# Fitting an antibody to the helical face of a GYD domain protein

The surface covered by this antibody was mostly helical: a hydrophobic patch of alanine, leucine and methionine, bordered by small polar residues and charged side chains. It belonged to a GYD domain-containing protein from the candidate phyla of bacteria. All structures and outcomes here were computed by prediction, and none was measured.

Target: MKKKNFVVLMKMTEKGLNVGKDTPKWIRKAIEDFKKMEGATLNGFYKVMGDNDFLALIEVDDDETALAFVMLLSSTGYVRTTTLKAFTLDQLDEAIDKIS

Starting Fv: VH: QVQLVQSGAEVKKPGSSVKVSCKASGGTSKLYLLGWVRQAPGQGLEWVGSVLMLFGSINYARKFQGRVTITADKSSNIAYMELTSLRFEDTAVYYCARIPFYQREDGDGAGIGGMDVWGQGTTVTVSS VL: QSALTQPPSASGSPGQSVTISCTGTYNNIGRGDFVSWYQQHAGKVPKLMIFEVSKRPSGVPDRFSGSKSGNTASLTVSGLQAEDEADYYCSSLDPIDLVEVFGGGTKLTVL

The two are predicted to dock like this:
Amino acid sequence: MKKKNFVVLMKMTEKGLNVGKDTPKWIRKAIEDFKKMEGATLNGFYKVMGDNDFLALIEVDDDETALAFVMLLSSTGYVRTTTLKAFTLDQLDEAIDKIS
Amino acid sequence: QVQLVQSGAEVKKPGSSVKVSCKASGGTSKLYLLGWVRQAPGQGLEWVGSVLMLFGSINYARKFQGRVTITADKSSNIAYMELTSLRFEDTAVYYCARIPFYQREDGDGAGIGGMDVWGQGTTVTVSS
Amino acid sequence: QSALTQPPSASGSPGQSVTISCTGTYNNIGRGDFVSWYQQHAGKVPKLMIFEVSKRPSGVPDRFSGSKSGNTASLTVSGLQAEDEADYYCSSLDPIDLVEVFGGGTKLTVL
């Protein structure tokens, strides 16, 4: 049973910027909710510099769990998300072997 | 078709407790809020609390904090609302209702809907 | 003691338009996106008419419309019909703490 890895990039919307000090509280609430899900692990959550504002590294049993987290984050209208399905280097090696 | 089916009517004495159940069926999504709303005779709608079903997060109206307990069994899609230390003014119809998360059409991610599916209501009468 | 203030009653004649107001605060209506309206006929369960300020669920006629300005949300019923006679409730959901509040309700009478 192999975990699936996702990188969730978040960029604050104009509406999200207008809530000011409440942004960290909302994010912490979403993280708490994610941690309650079975088959889900938060490997990291960072404030980042550049085009995006936040980054989450998640490891989940299925795609639906990642989708639920992304929907919870975006439902506020405070962030737009870009979600990347990520492969470890071992997973990349396995995928290359299957197509060769 | 999502359906919400609630437990039957209850007659209770002041100081006792009542536990109302709400079973969701007919849907495939587990990402929704299940809200509890009551309505006393001749009165308006009053929000009691909710559970975020997939995540298990519980939210209570301040008025009911300390007297209400909301729980959910994720595997059976059944939620429960228990109200303790019942008073005459707790006489009401208690509804459960679904609030879905939905994908917005304009590509702005998800949104939160309104209460689009309601249970039939459970009448709780508090009398001596 | 509702967190959202609605007039207790409203009325109109068939074919007219009626607007029901729902006044709250900046935090629940002014900046809030999750304002809903519910219709309740006597003895029936409530029905969702409007969500997210102005969106109609499938099956709700387009003569029901929602809007907001400042801290006041509005439900407008145009082309008023006898079956529109009911109680109407607004609500606001806070997406941060997932707490919801209802207005006190408005009895709409069709004359």

Heavy- and light-chain residues carry the prefixes H: and L:, numbered sequentially along each chain, while target residues have no prefix. Initially, the heavy-chain loops covered M37, A68, M71, L72 and S75, and the light chain reached K15, W26, T76 and Y78. Each design was compared with the incumbent, the best sequence up to that point.

## H:R104G/H:G107A/L:L98G

In CDR-H3, H:R104 grazed S75 and H:G107 grazed R80, while L:L98 in CDR-L3 had no lasting contact.

The prediction was that these mutations may render the binder far less potent. No reliable pose emerged. Such faint contacts did not explain the loss, though altered loop shapes might have contributed.

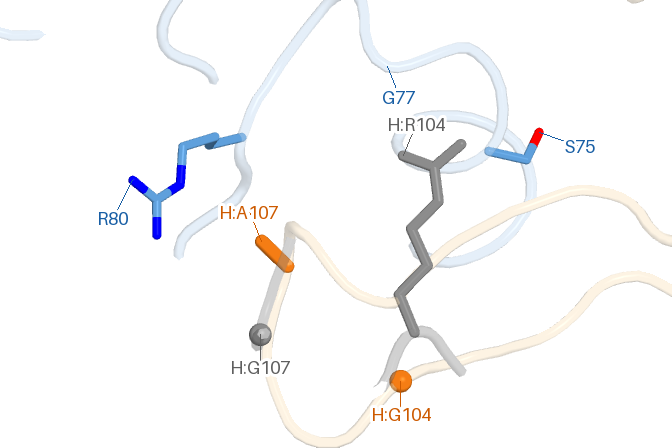
H:G107A and H:R104G overlaid on the earlier pose near S75, G77 and R80, with old side chains gray, new ones orange and target residues blue. Only one of the repeated predictions is pictured each time, with dashes for its possible hydrogen bonds; the text follows the consensus of the predictions, so the two can differ.

## H:F55N/H:F101G/H:I112V

H:F55 in CDR-H2 lay against D33, F34, M37, A68 and L72. In CDR-H3, H:F101 covered L72 and S75, and H:I112 touched S75.

The computed verdict was greatly reduced binding, without a dependable pose. Removing both aromatic rings at once probably left the hydrophobic patch poorly covered.

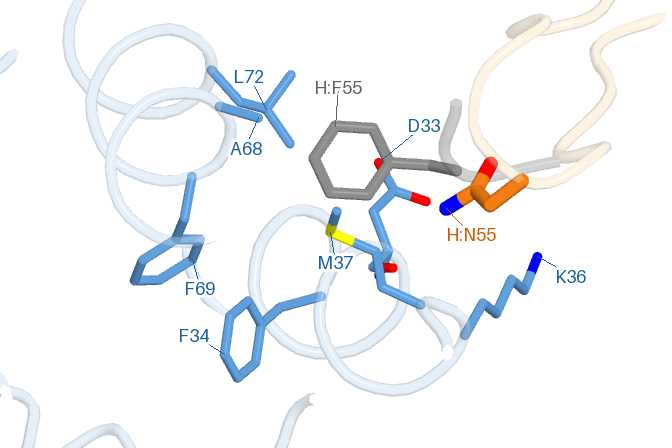
H:F55N overlaid on the earlier pose near D33, F34, M37, A68 and L72.

## L:I96V/L:L98F

Both mutations fell in CDR-L3, where L:I96 rested on W26 and Y78 and L:L98 had no regular partner.

Put simply, the pair was predicted to make the binder stick more tightly, and it became the incumbent. L:V96 kept W26 and reached K29, adding a backbone hydrogen bond. L:F98 met L72, and L:R31 hydrogen-bonded to Y78. The ring plausibly extended the hydrophobic cover, although neither mutation was tested alone.

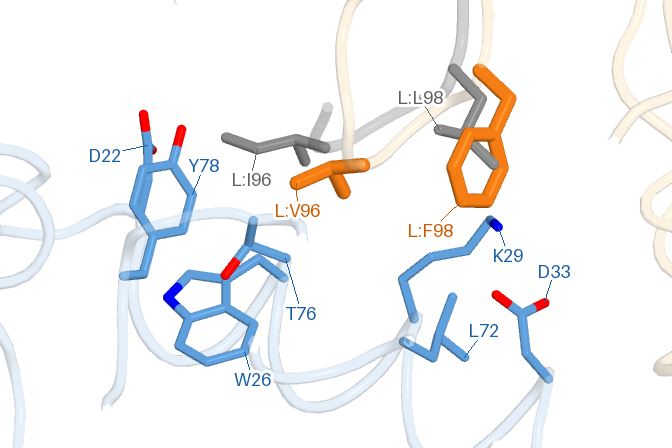
L:I96V and L:L98F beside W26, K29, L72 and Y78.

## H:K30P/H:G109S/L:D33E

H:K30 in CDR-H1 had no persistent contact, H:G109 in CDR-H3 brushed S74, and L:D33 in CDR-L1 formed a salt bridge with K15.

When these mutations entered the incumbent, modelled binding weakened. Yet H:P30 met L67 and M71, L:E33 kept the salt bridge, and H:S109 brushed S74 and R80. H:D106 and H:D108 also engaged the strand at R80 and T81. These added contacts left the decline unexplained.

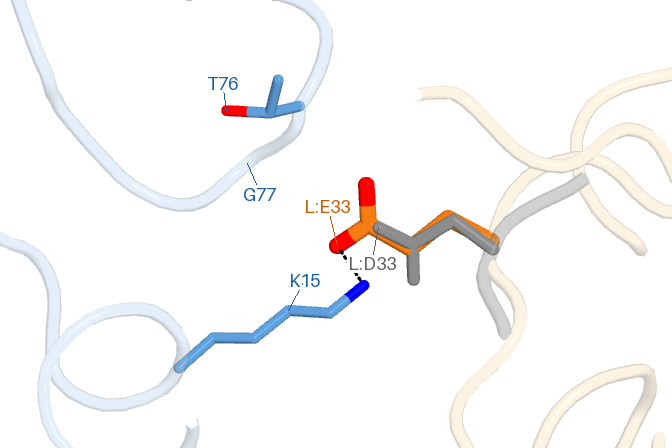
L:D33E beside K15, T76 and G77.

## H:L31Y/H:N59L/H:G109A

H:L31 in CDR-H1 sat on A68 and M71. H:N59 in CDR-H2 only skimmed K29, as H:G109 did S74.

The predicted binding call was a large loss, and the complex could not be placed with confidence. Tyrosine may have been too bulky where leucine fitted against the helix, but the other mutations could also have been responsible.

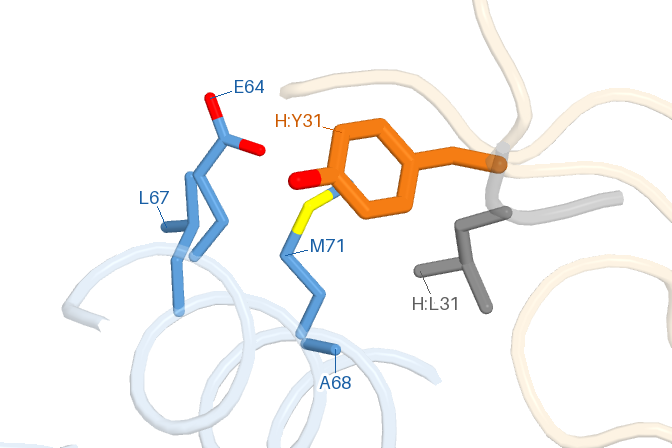
H:L31Y near E64, L67, A68 and M71.

## H:I58P/L:G32F/L:V99T

None of the original residues, in CDR-H2, CDR-L1 and CDR-L3 respectively, touched the target consistently.

This design came out as likely to bind far more loosely than the incumbent, with no trustworthy pose. Contacts offered no explanation. Glycine permits backbone angles that phenylalanine disfavors, so a distorted CDR-L1 was one possibility.

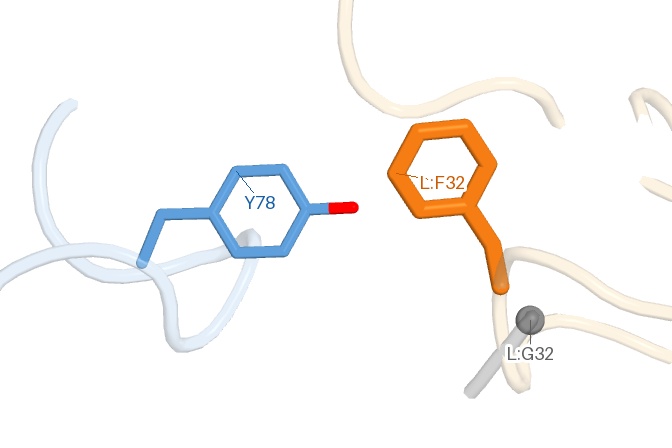
L:G32F near Y78.

## H:L54W/H:F55P/L:V96I

H:L54 in CDR-H2 touched only M37, while H:F55 spanned D33, F34, M37, A68 and L72. L:V96 contacted W26 and K29.

Modelling suggested that this combination may make the binder more potent, and it took over as incumbent. H:W54 spread across M37, E64, T65 and A68, with H:P55 against D33, K36 and M37. The restored L:I96 met D22, K25, W26 and Y78, and H:N59 hydrogen-bonded to K29. H:L31 traded M71 for L72, which L:F98 released.

The broad tryptophan ring seemed to take over part of phenylalanine's role, while proline may have steadied the loop.

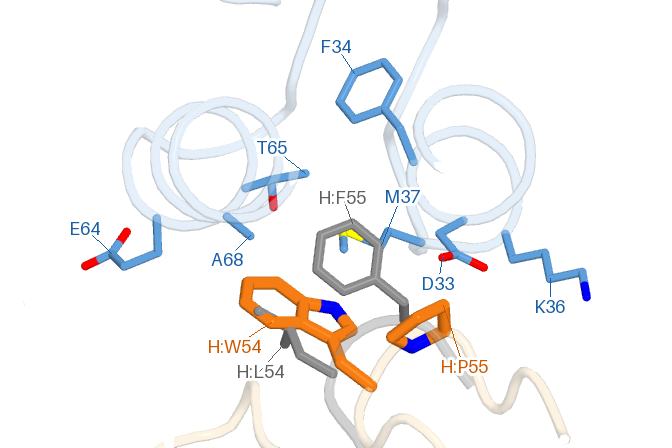
H:F55P and H:L54W beside D33, K36, M37, E64, T65 and A68.

## H:W54L/H:A110G

H:W54 covered M37, E64, T65 and A68. H:A110 in CDR-H3 nestled against M71 and S75, with a backbone hydrogen bond to S74.

The verdict from prediction was sharply reduced binding. The pose shifted, H:L54 kept only E64 and A68, and H:G110 hardly reached S74 and S75. H:P55 also lost D33 and K36. Shrinking side chains in two loops probably loosened the fit on both.

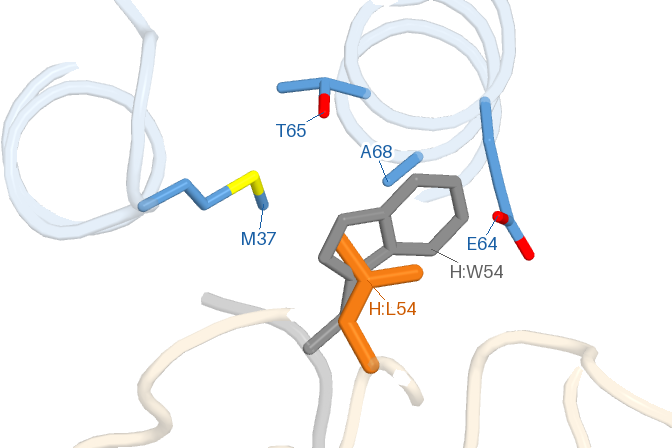
H:W54L near M37, E64, T65 and A68, with the old binder overlaid on the new pose.

## H:L52W/H:P55V/H:G111D

In CDR-H2, H:L52 leaned on D33, and H:P55 on D33, K36 and M37. H:G111 in CDR-H3 grazed S75.

In short, the binder was expected to hold on much less tightly. H:W52 reached A68 and L72, but H:V55 retained only M37 and H:D111 found no partner. H:W54 lost M37 and H:L31 lost A68 and L72, suggesting that a second tryptophan displaced its neighbors.

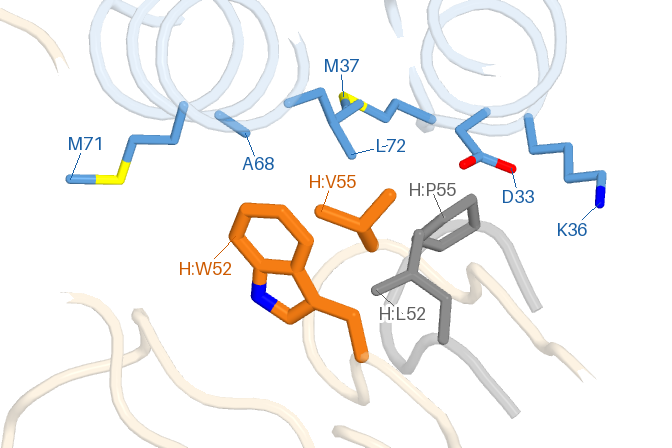
H:P55V and H:L52W beside D33, K36, M37, A68 and L72.

## H:S57Q/H:Y102S/L:F34M

H:S57 in CDR-H2 hydrogen-bonded to D33. H:Y102 in CDR-H3 skimmed M71, and L:F34 in CDR-L1 skimmed S75 and T76.

With these substitutions, predicted binding weakened greatly. H:Q57 and H:S102 made no stable contacts, L:M34 only brushed S75, and H:W54 slipped off M37. The short serine probably suited D33 better than glutamine did, and the two aromatics may have supported their loops.

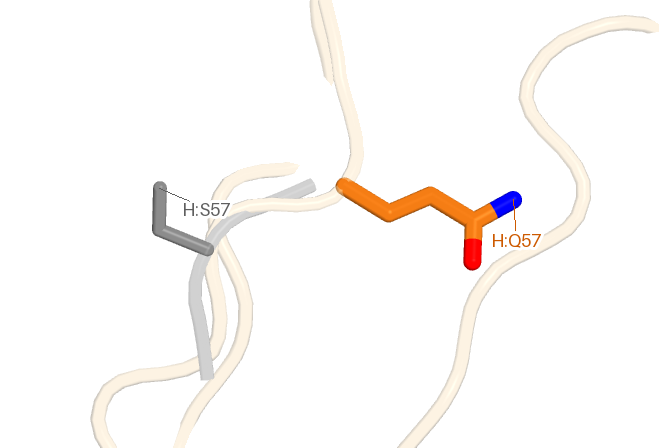
H:S57Q, with the old binder overlaid on the new pose and no target residue close enough to draw.

## H:W54N/H:I112Y/L:F34Q

H:W54 lay over M37, E64, T65 and A68, H:I112 pressed on S75, and L:F34 lightly touched S75 and T76.

The computed call was a heavy loss of binding. H:Y112 still met S75 and L:Q34 grazed it, but H:N54 kept just a faint contact with M37. A small polar amide was probably a poor substitute for tryptophan's broad face.

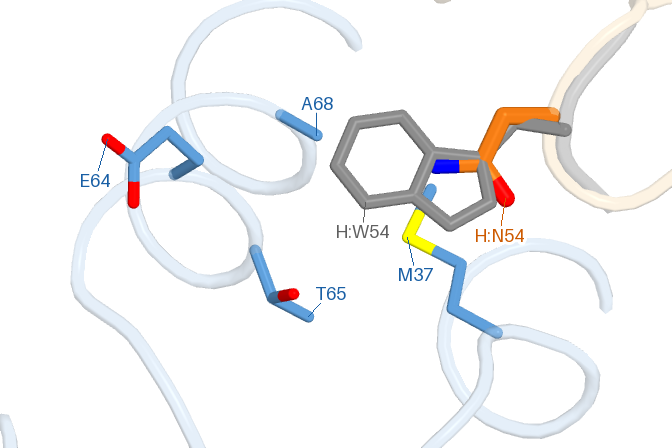
H:W54N beside M37, E64, T65 and A68.

## H:Y102D/L:F34W

Both original rings were marginal contacts, H:Y102 with M71 and L:F34 with S75 and T76.

The model rated this design a much looser binder than the incumbent. L:W34 settled on T76, but H:D102 had no partner, H:A110 lost S75 and H:N59 lost its bond to K29. These more distant losses hinted that one or both original rings helped position other residues.

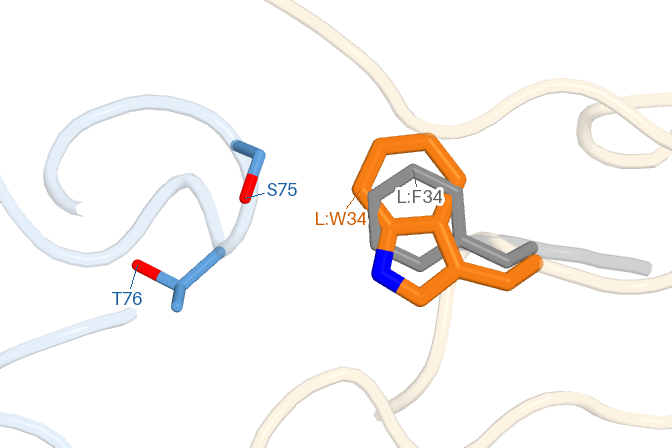
L:F34W beside S75 and T76.

## H:I58P/H:G107I/H:G109S

H:I58 in CDR-H2 and H:G107 in CDR-H3 had no sustained contact, and H:G109 just reached S74.

These mutations were predicted to render the binder more potent, and they were carried forward. H:I107 lay against L67, V70 and M71 and made a backbone hydrogen bond to S74. H:P58 remained out of contact, while H:S109 brushed S74 and R80. H:K30 gained a salt bridge with E64 and H:L31 regained M71, although H:D108 lost its bridge to R80.

Isoleucine's cover of more hydrophobic helix surface was the likeliest reason, but its contribution was not isolated. The proline and serine had each appeared in a rejected design, showing how little a combined result says about one mutation.

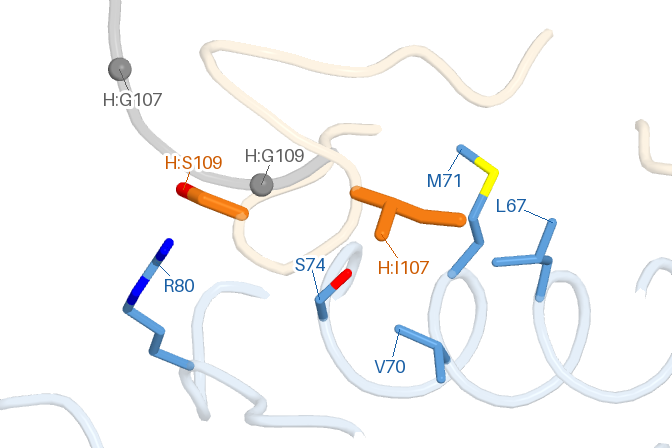
H:G107I and H:G109S near L67, V70, M71, S74 and R80, with the old binder overlaid on the new pose.

## H:L52F/H:I107P/L:F34Y

In the new incumbent, H:L52 touched D33 and L72, and L:F34 rested on T76. H:I107 held L67, V70 and M71 and bonded to S74.

The modelled verdict was much poorer binding. H:F52 kept its partners and L:Y34 hydrogen-bonded to the S75 backbone, but H:P107 disengaged and H:W54 lost E64 and A68. Proline lacks both isoleucine's reach and a backbone NH, which may have cost CDR-H3 its grip.

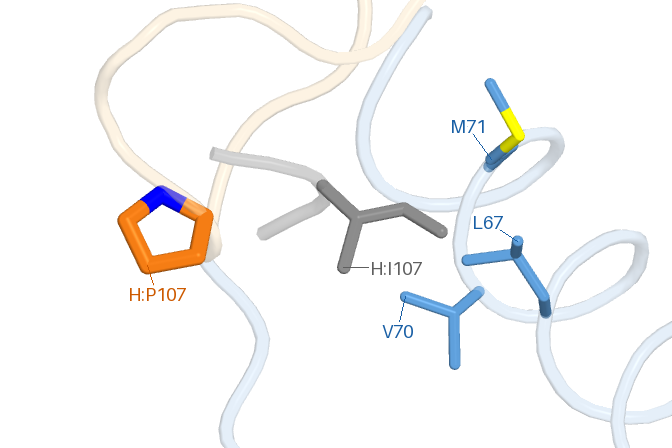
H:I107P near L67, V70 and M71.

## H:P55N/H:G111S/L:F98D

H:P55 contacted D33, K36 and M37, H:G111 skimmed S75, and L:F98 now lay along K29.

Simply put, the binder was predicted to stick far less well, and no convincing pose was found. Polar replacements for proline and phenylalanine may have sacrificed useful packing, even though an aspartate near K29 looked attractive by charge.

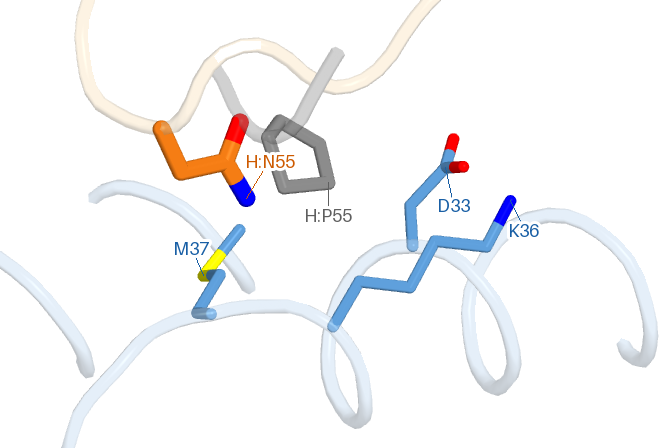
H:P55N near D33, K36 and M37.

## H:W54L/H:I107G

This design restored two starting residues. H:W54 had covered M37, E64, T65 and A68, and H:I107 had engaged L67, V70, M71 and S74.

When both were reverted, computed binding weakened. H:L54 touched only M37 and H:G107 had no steady partner. H:L31 also lost M71, and H:D108 lost T81. The two larger hydrophobic residues therefore mattered jointly, probably through the surface they buried.

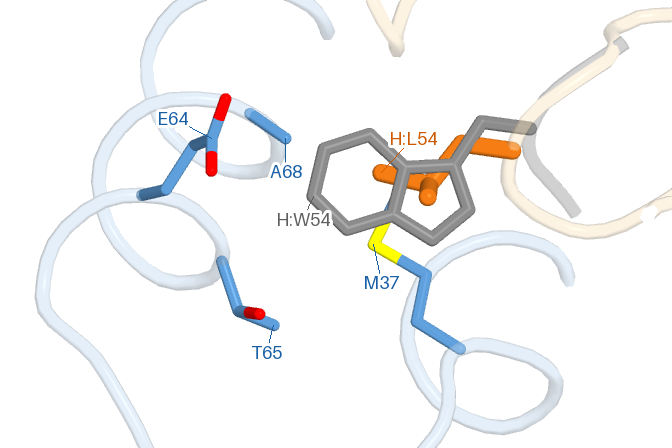
H:W54L beside M37, E64, T65 and A68.

## H:N59R/H:F101L/H:I112V

H:N59 hydrogen-bonded to K29, H:F101 covered L72 and S75, and H:I112 touched S75.

The call was a large predicted loss of binding. H:R59 formed a salt bridge with D33 but brought its positive charge close to K29. H:L101 and H:V112 touched only S75, and H:I107 came away from L67, V70 and M71. Repulsion and thinner CDR-H3 packing could both have contributed.

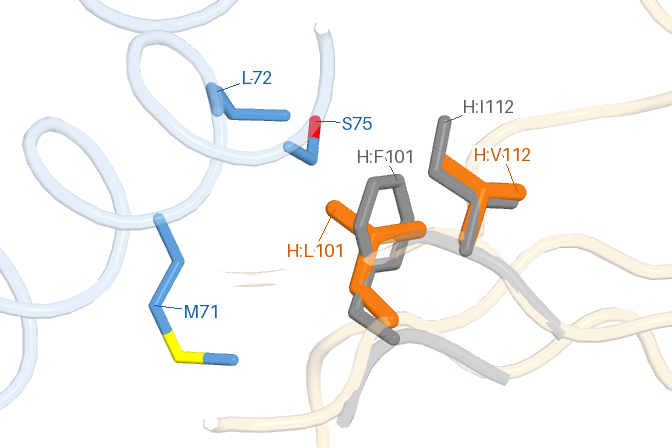
H:F101L and H:I112V beside M71, L72 and S75.

## H:P55F/H:I107G/H:S109G

All three mutations were reversions. H:P55 had met D33, K36 and M37, H:I107 had engaged L67, V70, M71 and S74, and H:S109 had brushed S74 and R80.

The result was a binder expected to be far looser than the incumbent. H:F55 recovered its original contacts, but H:G107 made none and H:G109 only grazed S74. The H:K30 bridge to E64 and the H:D106 bridge to R80 disappeared. The returning ring apparently could not compensate.

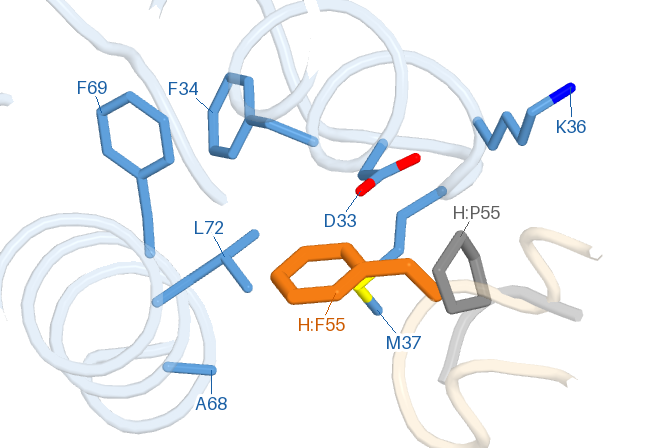
H:P55F beside D33, F34, M37, A68 and L72.

## The final design

The best design was the one produced by H:I58P/H:G107I/H:G109S. It also inherited H:L54W/H:F55P/L:L98F, with L:I96 back as it began. Its interface was confidently modelled, and it was predicted to bind far better than the start.

Final Fv: VH: QVQLVQSGAEVKKPGSSVKVSCKASGGTSKLYLLGWVRQAPGQGLEWVGSVLMWPGSPNYARKFQGRVTITADKSSNIAYMELTSLRFEDTAVYYCARIPFYQREDIDSAGIGGMDVWGQGTTVTVSS VL: QSALTQPPSASGSPGQSVTISCTGTYNNIGRGDFVSWYQQHAGKVPKLMIFEVSKRPSGVPDRFSGSKSGNTASLTVSGLQAEDEADYYCSSLDPIDFVEVFGGGTKLTVL

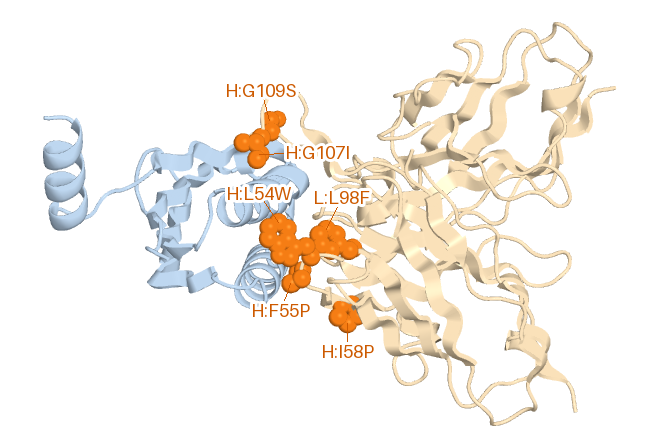
The final complex, with the target pale blue, the binder pale orange and side chains that differ from the start as orange spheres.

## What this target wants

The predictions favored broad hydrophobic cover of the helix running from E64 to T76. That meant tryptophan at H:54 over M37 and A68, isoleucine at H:107 over L67, V70 and M71, leucine at H:31 and H:52, and phenylalanine at H:101 over L72. Compact H:P55 suited the position next to tryptophan, while H:A110 and H:I112 fitted against S75. On the light chain, the preferred design placed L:I96 on W26 and Y78, L:F98 along K29, and L:P95 and L:F34 on T76.

Around the rim, the models favored matched polar partners: H:K30 with E64, H:D106 with R80, L:D33 with K15, H:S57 with D33, H:N59 with K29 and H:D108 with T81.

The predictions argued against shrinking the hydrophobic anchors or making them polar, adding bulk at H:31 or H:52, and placing positive charge beside K29. Designs replacing H:Y102, H:G111 or L:F34 also fared badly, despite those residues' modest contacts. Because every design combined mutations, these preferences are inferences about residues working together.